The target is a plasmid stabilization system protein from Opitutae.

Target sequence: MKKAVKIVPWVVSDDLQAIYDYHRCFSAEKAERILEEFDRIVALIELNPSLFHERDAGWRVYPFESGTYLLYYRELETMWLVAGVFHARRHPHWIRNLLGQRR

Starting nanobody, numbered sequentially along the chain: EVQLVESGGGLVQPGGSLRLSCAASGFRIKYAILSWVRQAPGKGLEWVSYINGYTGDTNYADSVKGRFTISRDNSKNTLYLQMNSLRAEDTASYYCARYKPKSDSYDVWGQGTLVTVSS

Predicted starting complex, target first:
Amino acid sequence: MKKAVKIVPWVVSDDLQAIYDYHRCFSAEKAERILEEFDRIVALIELNPSLFHERDAGWRVYPFESGTYLLYYRELETMWLVAGVFHARRHPHWIRNLLGQRR
Amino acid sequence: EVQLVESGGGLVQPGGSLRLSCAASGFRIKYAILSWVRQAPGKGLEWVSYINGYTGDTNYADSVKGRFTISRDNSKNTLYLQMNSLRAEDTASYYCARYKPKSDSYDVWGQGTLVTVSS
Repeated sequence: MKKAVKIVPWVVSDDLQAIYDYHRCFSAEKAERILEEFDRIVALIELNPSLFHERDAGWRVYPFESGTYLLYYRELETMWLVAGVFHARRHPHWIRNLLGQRR
Repeated sequence: EVQLVESGGGLVQPGGSLRLSCAASGFRIKYAILSWVRQAPGKGLEWVSYINGYTGDTNYADSVKGRFTISRDNSKNTLYLQMNSLRAEDTASYYCARYKPKSDSYDVWGQGTLVTVSS
């Protein structure tokens, strides 16, 4: 059975917006390309949500932009949840704590 | 520089219609959550509607449901509010604002556009 993919609003308003703001200071084209890659990853998850193995307490992790950013998603009872996009250098305990606050 | 600029306000008779626009620059509305918020003369702020630029999901205050429609055009980086069946109580300055769910607050505001509904 194919479950719907949901994106937590914080991903849009906080995570993606912060990435865009940072990179546009150097290159608007690069900022757009990074966010377009996010779009492609979501489409990929919608087609095959089991693409990546679980890595951390039920979270699946997709690295992009040459490993700079990590997309976090997980399977819930009725849906797949995209819950975060973080810089790869963030401490894993910080990421886990923040994800625990997101729905 | 991050900016929101509203336009389309004016004087309209009860029962009339107006379309407000909010042009964004310095960020992409596709990756933002945006609201219309209004302030009647001498009153506090009243949330009107929001849209998620990525998903297209919308919601409305009870006072405007069925009469107002929020929309966006990501290619033009512009937010809209179609206001129909206008009433005197809709008289207000209308602001668009970028919403931050974590803090339940707005970090970017436009300067507002005045809508006056009067005979």

All structures here are computed, and each change in binding reflects how a structure prediction model rates that variant's interface, with nothing measured.

## Design 1

Problem: The starting nanobody is the first baseline. How does it respond to Y31L/A32V/Y99F, in CDR1 and CDR3?

Solution: The combination is predicted to impair binding, and no reliable complex emerges. In the baseline, binder Y31 rests against target L16, L35 and D39 and hydrogen bonds to D39, while binder A32 and Y99 only graze the target. Leucine cannot make that bond, a plausible cost, though the mutations are not tested separately.

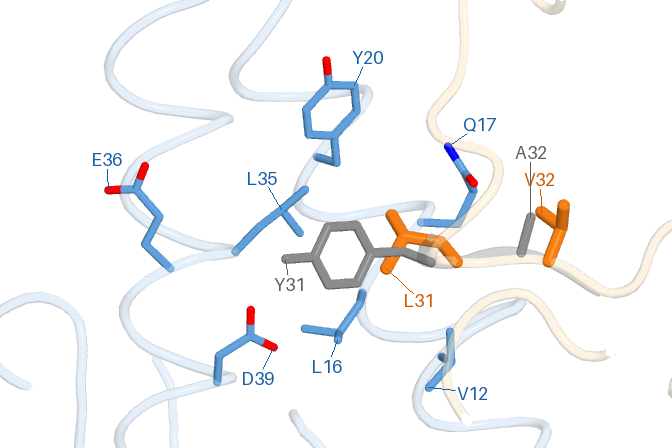
Y31L and A32V near target L16, L35 and D39, with old side chains gray, new ones orange and target residues blue. These views use one predicted model apiece and draw its polar contacts as dashes; the discussion ignores those that don't recur across predictions.

## Design 2

Problem: What does T55D do in CDR2?

Solution: It is predicted to be tolerated, with essentially no change. Neither threonine nor aspartate keeps steady contact with the target, so the added charge apparently has little to act on. The baseline keeps T55.

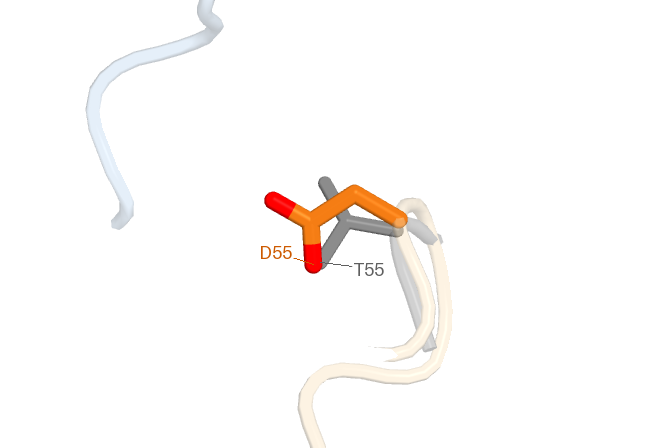
T55D, with no target residue close enough to draw.

## Design 3

Problem: K102E reverses a charge in CDR3. What follows?

Solution: The calculation is indifferent, and the baseline stands. Both side chains lie against target W10. The glutamate gains a salt bridge to target R102 but also sits near the acidic target D14 and D15, so attraction and repulsion may cancel.

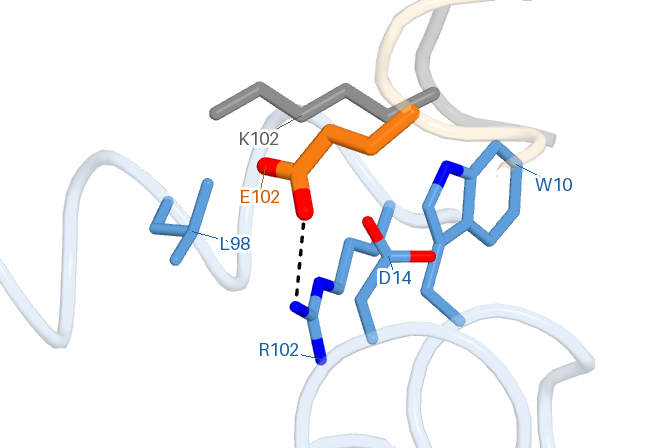
K102E with target W10, D14 and R102.

## Design 4

Problem: How does Y31H/A32I/P101V, spanning CDR1 and CDR3, compare with the baseline?

Solution: It underperforms in silico and is set aside, with no dependable pose. It replaces both binder Y31, which bonds to target D39, and binder P101, which lies on target W10 and S13, while enlarging residue 32. Any of these could be responsible.

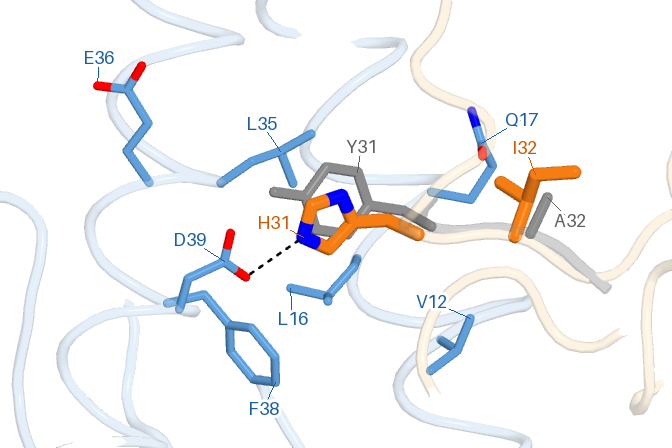
Y31H and A32I with target V12, L16, L35 and D39.

## Design 5

Problem: What is the effect of P101L alone in CDR3?

Solution: It is predicted to improve binding greatly and becomes the baseline. Proline lies on target W10 and S13, whereas leucine covers P9 and W10 and forms a backbone hydrogen bond to D14. Proline has no amide hydrogen to donate, so replacing it may help the backbone as well as the side chain.

Elsewhere, binder F27 meets target Y20, and binder R98 gains a hydrogen bond to target Q17 and a salt bridge to D21. Binder K100 gives up its bond to the target S13 backbone.

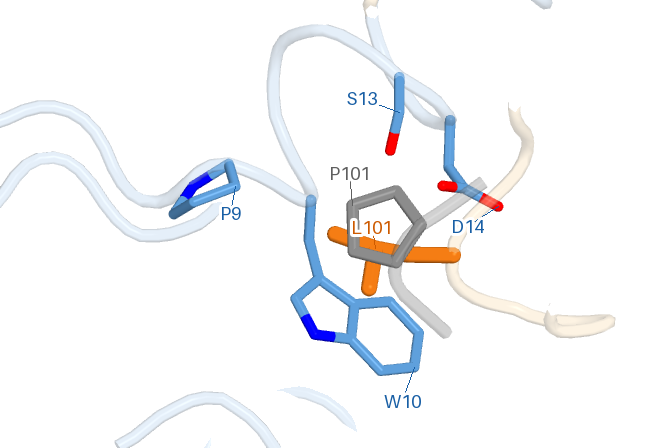
P101L with target P9, W10, S13 and D14.

## Design 6

Problem: With L101 in place, how does Y31M/Y99G/D107N fare?

Solution: The calculation strongly disfavors it and finds no credible pose. Methionine cannot reproduce the hydrogen bond from binder Y31 to target D39, and glycine at 99 may loosen CDR3. Neutralizing binder D107 could ease repulsion from target D21, but any such benefit is hidden in the combined result.

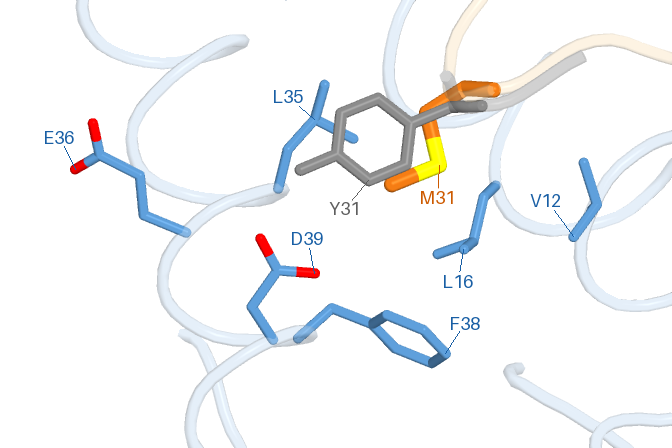
Y31M with target L16, L35 and D39.

## Design 7

Problem: Y31W puts a larger aromatic ring in CDR1. What is the result?

Solution: Predicted binding weakens, so Y31 stays. Tryptophan keeps contact with target L35 and reaches L16, but loses both the packing and the hydrogen bond with D39. A salt bridge between binder R28 and target E32 does not compensate. This single mutation suggests that the tyrosine hydroxyl matters, consistent with the earlier designs that lack it.

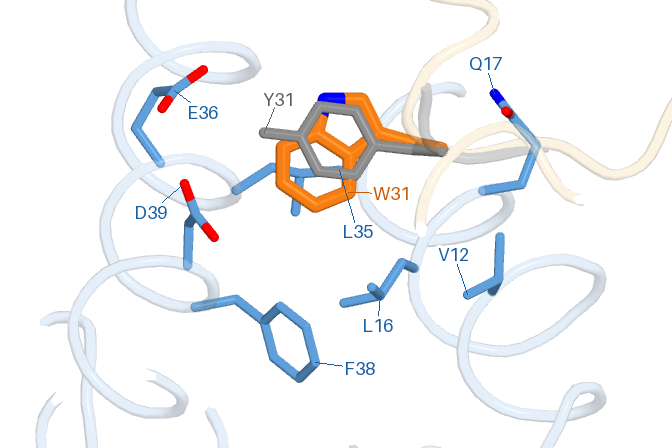
Y31W with target L16, L35 and D39.

## Design 8

Problem: How does the baseline respond to L101D in CDR3?

Solution: The mutation is predicted to be damaging, and leucine is retained. Aspartate preserves the backbone bond to target D14 and still touches W10, but leaves P9. A short, charged side chain is probably a poor partner for this largely nonpolar patch.

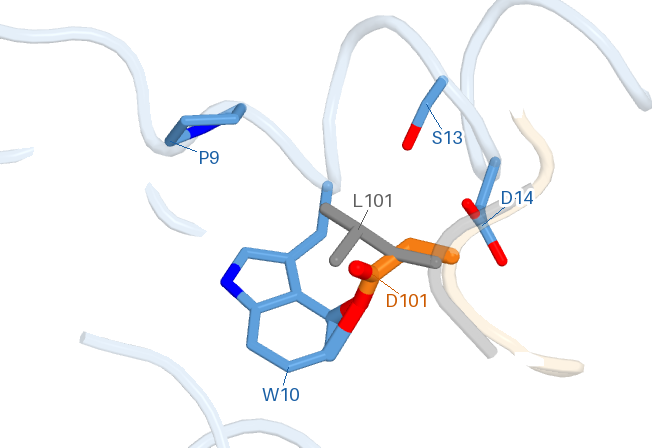
L101D with target P9, W10 and D14.

## Design 9

Problem: R28Y/N52Y/R98N alters every CDR. How does it compare?

Solution: It underperforms badly in silico. The new tyrosines do find partners: binder Y28 keeps the arginine's contacts with target Y20 and E32, adding L35 and a hydrogen bond to E32, and Y52 settles on target P9, which asparagine only brushes.

However, binder N98 hardly reaches target Q17 and loses the arginine's bonds to Q17 and D21. Binder F27, I33 and Y54 also lose packing, although Y31 and K100 gain contacts. R98N is a likely cause, but this design does not isolate it.

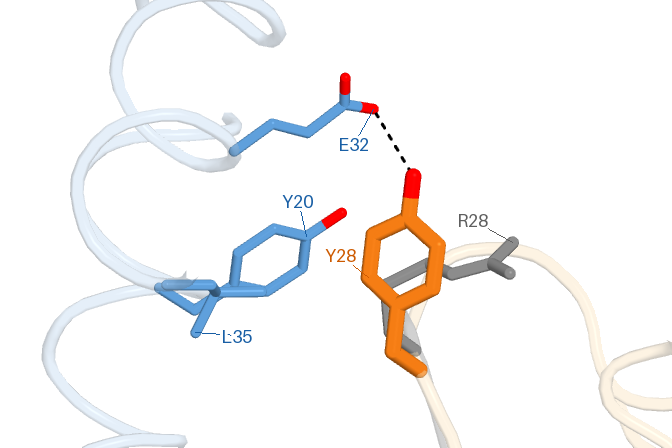
R28Y with target Y20, E32 and L35.

## Design 10

Problem: What does K102E do now that the baseline carries L101?

Solution: This time it is predicted to be advantageous, and it is carried forward. Like lysine, glutamate touches target W10 and makes a backbone hydrogen bond to D14. It adds packing on D14 and a salt bridge to target R102, while binder Y31 gains a bond to the target L35 backbone.

These gains seem to outweigh the like charge of D14. Comparison with design 3 shows that a mutation's effect can depend on its neighbors.

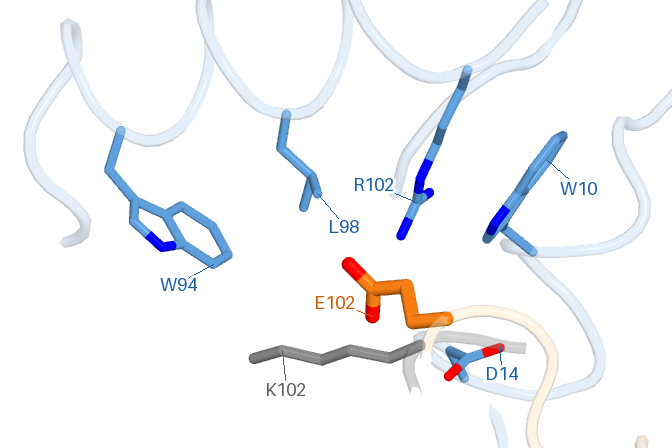
K102E with target W10, D14, W94 and R102.

## Design 11

Problem: R98K keeps a positive charge in CDR3. What is the outcome?

Solution: It is predicted to impair binding severely. Lysine still touches target Q17, but the hydrogen bond to it and the salt bridge to D21 disappear. So do the contact of binder F27 with target Y20 and the bond from binder Y31 to target L35. Arginine's longer reach and branched, hydrogen-donating tip probably let it span Q17 and D21, and it stays.

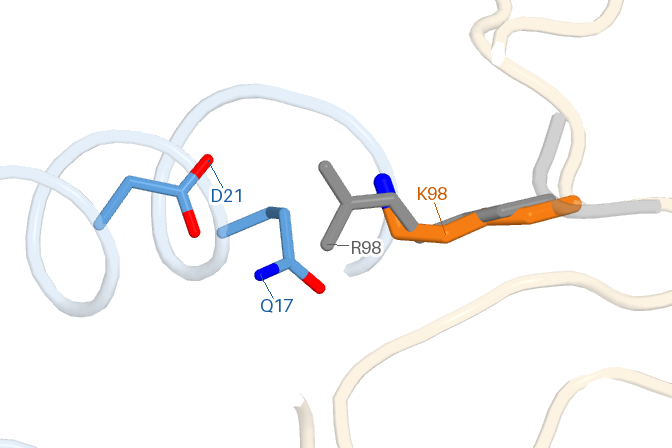
R98K with target Q17 and D21.

## Design 12

Problem: How does T55D behave alongside L101 and E102?

Solution: Predicted binding is again about the same. Neither residue at this CDR2 position engages the target consistently, and the mutation is not adopted.

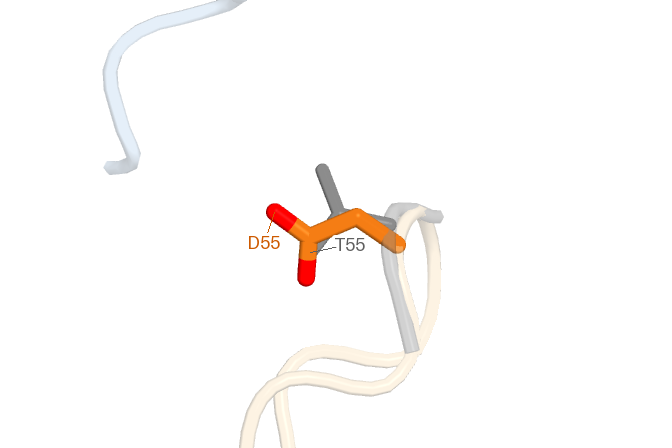
T55D, with no target residue near enough to appear.

## Design 13

Problem: What happens when R98S places a small polar residue in CDR3?

Solution: It is heavily disfavored by the calculation. Serine has no lasting contact with the target, presumably being too short to reach Q17 or D21. Binder F27 again leaves target Y20, and a restored bond from binder K100 to the target S13 backbone does not make up the loss.

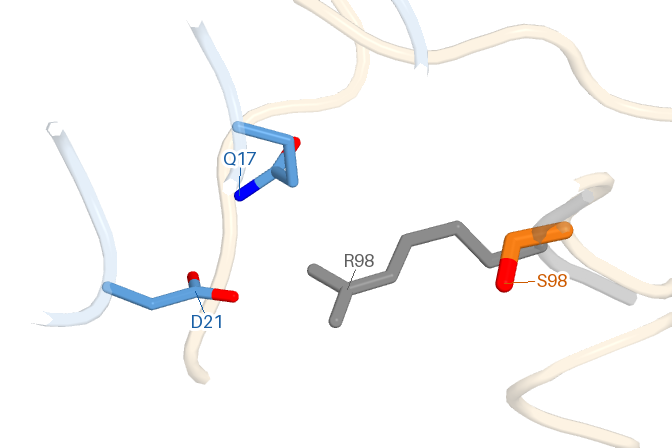
R98S with target Q17 and D21.

## Design 14

Problem: K100R exchanges basic residues in CDR3. How does it fare?

Solution: The swap is predicted to be tolerated, without clear gain, so K100 remains. Lysine hydrogen bonds to target Q17, whereas arginine bonds to the backbone of target S13. The trade appears to be roughly even.

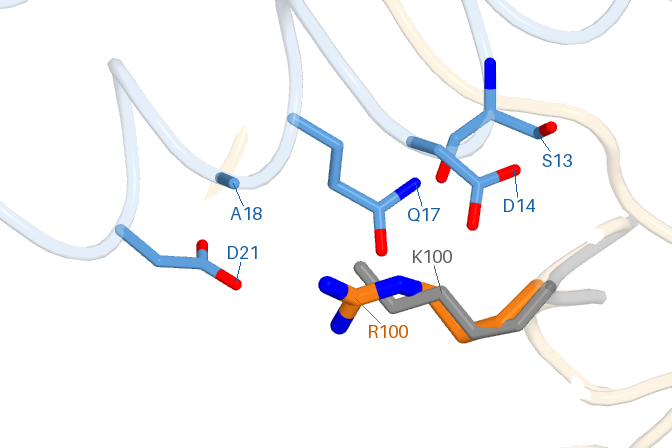
K100R with target S13, D14 and Q17.

## Design 15

Problem: What comes of G26D in CDR1?

Solution: It performs on a par with the baseline in silico and is not kept. Glycine only skims target Y20 and R24, while aspartate lies against R24 and forms a salt bridge with it. The contacts do not explain why this brings no benefit.

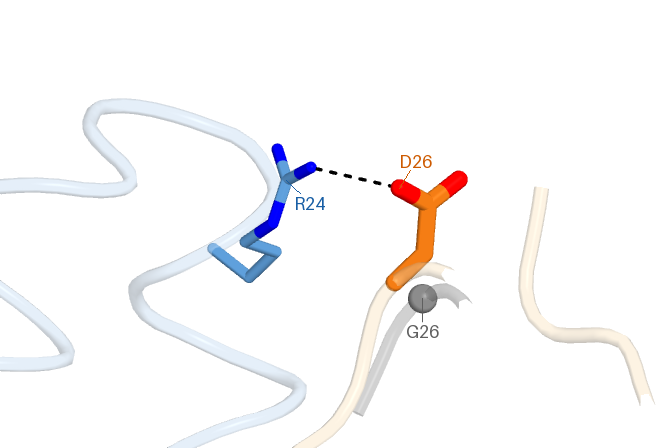
G26D with target R24.

## Design 16

Problem: How does D57E/K100Y/L101H, in CDR2 and CDR3, compare with the baseline?

Solution: It outperforms the baseline in silico and replaces it. Binder Y100 trades lysine's hydrogen bond to target Q17 for packing on D14. Binder H101 gives up leucine's contact with target P9, but keeps the W10 packing and the backbone bond to D14, and adds a hydrogen bond to W10. Residue 57 has no steady target contact before or after.

Binder I33 and Y99 also close on target W10, while binder E102 loses both W10 and its salt bridge to target R102. Fuller enclosure of W10 may explain the gain, though no single mutation can be credited.

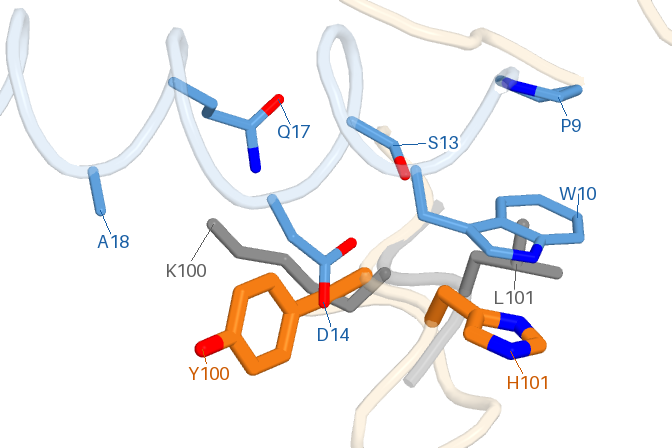
K100Y and L101H with target P9, W10, D14 and Q17.

## Design 17

Problem: What does R98Y do in CDR3 of this baseline?

Solution: It is predicted to be very damaging, and the model cannot place the nanobody with confidence. Tyrosine is large and can hydrogen bond, but lacks the charge for arginine's salt bridge to target D21. With the lysine and serine results, this suggests that both charge and shape matter here.

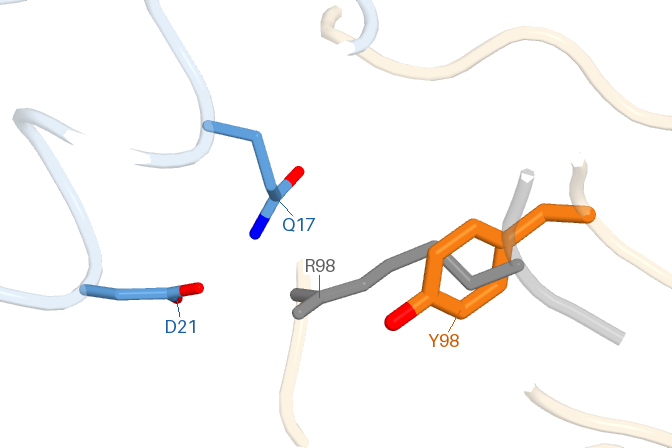
R98Y with target Q17 and D21.

## Design 18

Problem: K30P/Y54F/Y100N makes a change in each CDR. What results?

Solution: The calculation disfavors it by a wide margin and yields no trustworthy complex. In the baseline, binder K30 forms a salt bridge with target D39, and binder Y54 hydrogen bonds to D39 while nestling against I7, V12 and F38. Neither replacement side chain can make those bonds, and the binder Y100 ring on target D14 is also removed. Lost pairing with D39 is a reasonable suspect, but the effects cannot be separated.

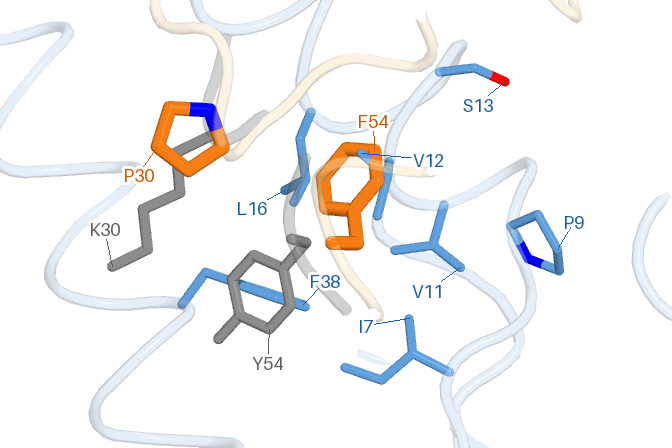
Y54F and K30P, laid onto the earlier design's pose, with target I7, V12 and F38.

## Design 19

Problem: How does H101D in CDR3 affect the baseline?

Solution: Predicted binding falls sharply, and H101 stays. Aspartate retains the backbone bond to target D14 but puts a like charge beside it, and loses histidine's packing and hydrogen bond with W10. Binder I33 and Y99 leave W10 too, and binder R98 loses its bond to target Q17. As in design 8, a short acidic side chain appears ill suited to this site.

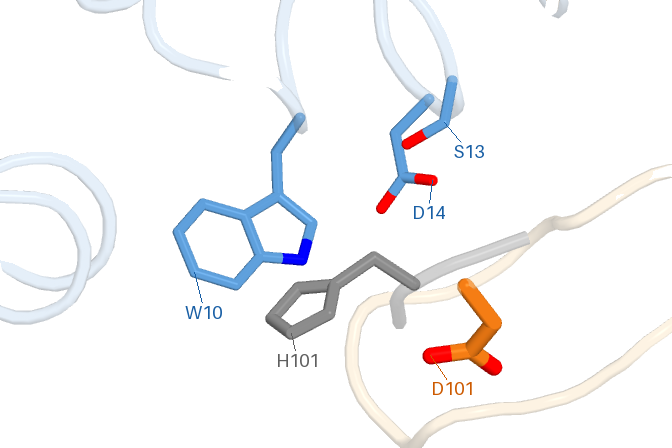
H101D with target W10, S13 and D14.

## What the predictions favor

The best design overall is design 16, which differs from the start by D57E/K100Y/P101H/K102E. It has a confidently modelled interface and far better predicted binding than the starting nanobody.

Final sequence: EVQLVESGGGLVQPGGSLRLSCAASGFRIKYAILSWVRQAPGKGLEWVSYINGYTGETNYADSVKGRFTISRDNSKNTLYLQMNSLRAEDTASYYCARYYHESDSYDVWGQGTLVTVSS

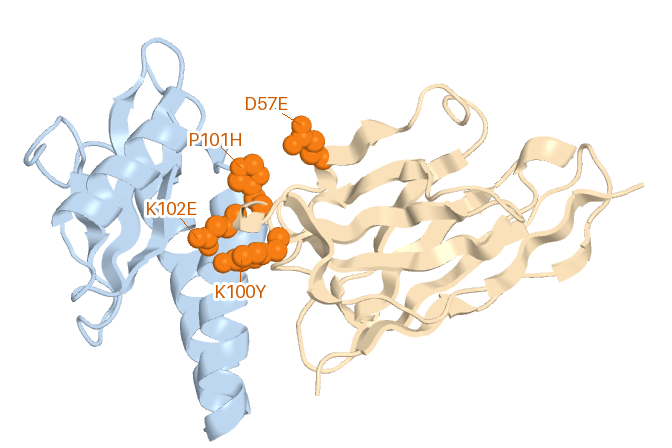
The whole final complex, with the target pale blue, the binder pale orange and side chains that differ from the start as orange spheres.

The predictions favor a binder that serves a mostly helical surface with specific polar partners amid ring packing. Target Q17 and D21 call for arginine at binder position 98, where lysine, serine and tyrosine each cost heavily. Around target W10 and D14, position 101 does best with leucine or, alongside Y100, histidine, both of which pack on W10 while the backbone bonds to D14. Glutamate at 102 helps in the L101 background, although its salt bridge is absent from the final model.

Target D39 and its nonpolar neighbors suit tyrosines at binder 31 and 54, which combine packing with hydrogen bonding, together with a positive K30. Only Y31 among these is tested alone. Binder F27 and R28 cover target Y20, with R28 also pairing with E32.

The calculation argues against replacing R98 or Y31, placing aspartate at 101, or returning to proline there. T55D, G26D and K100R offer no predicted gain, so an extra charge or salt bridge is not in itself a reason to expect better binding.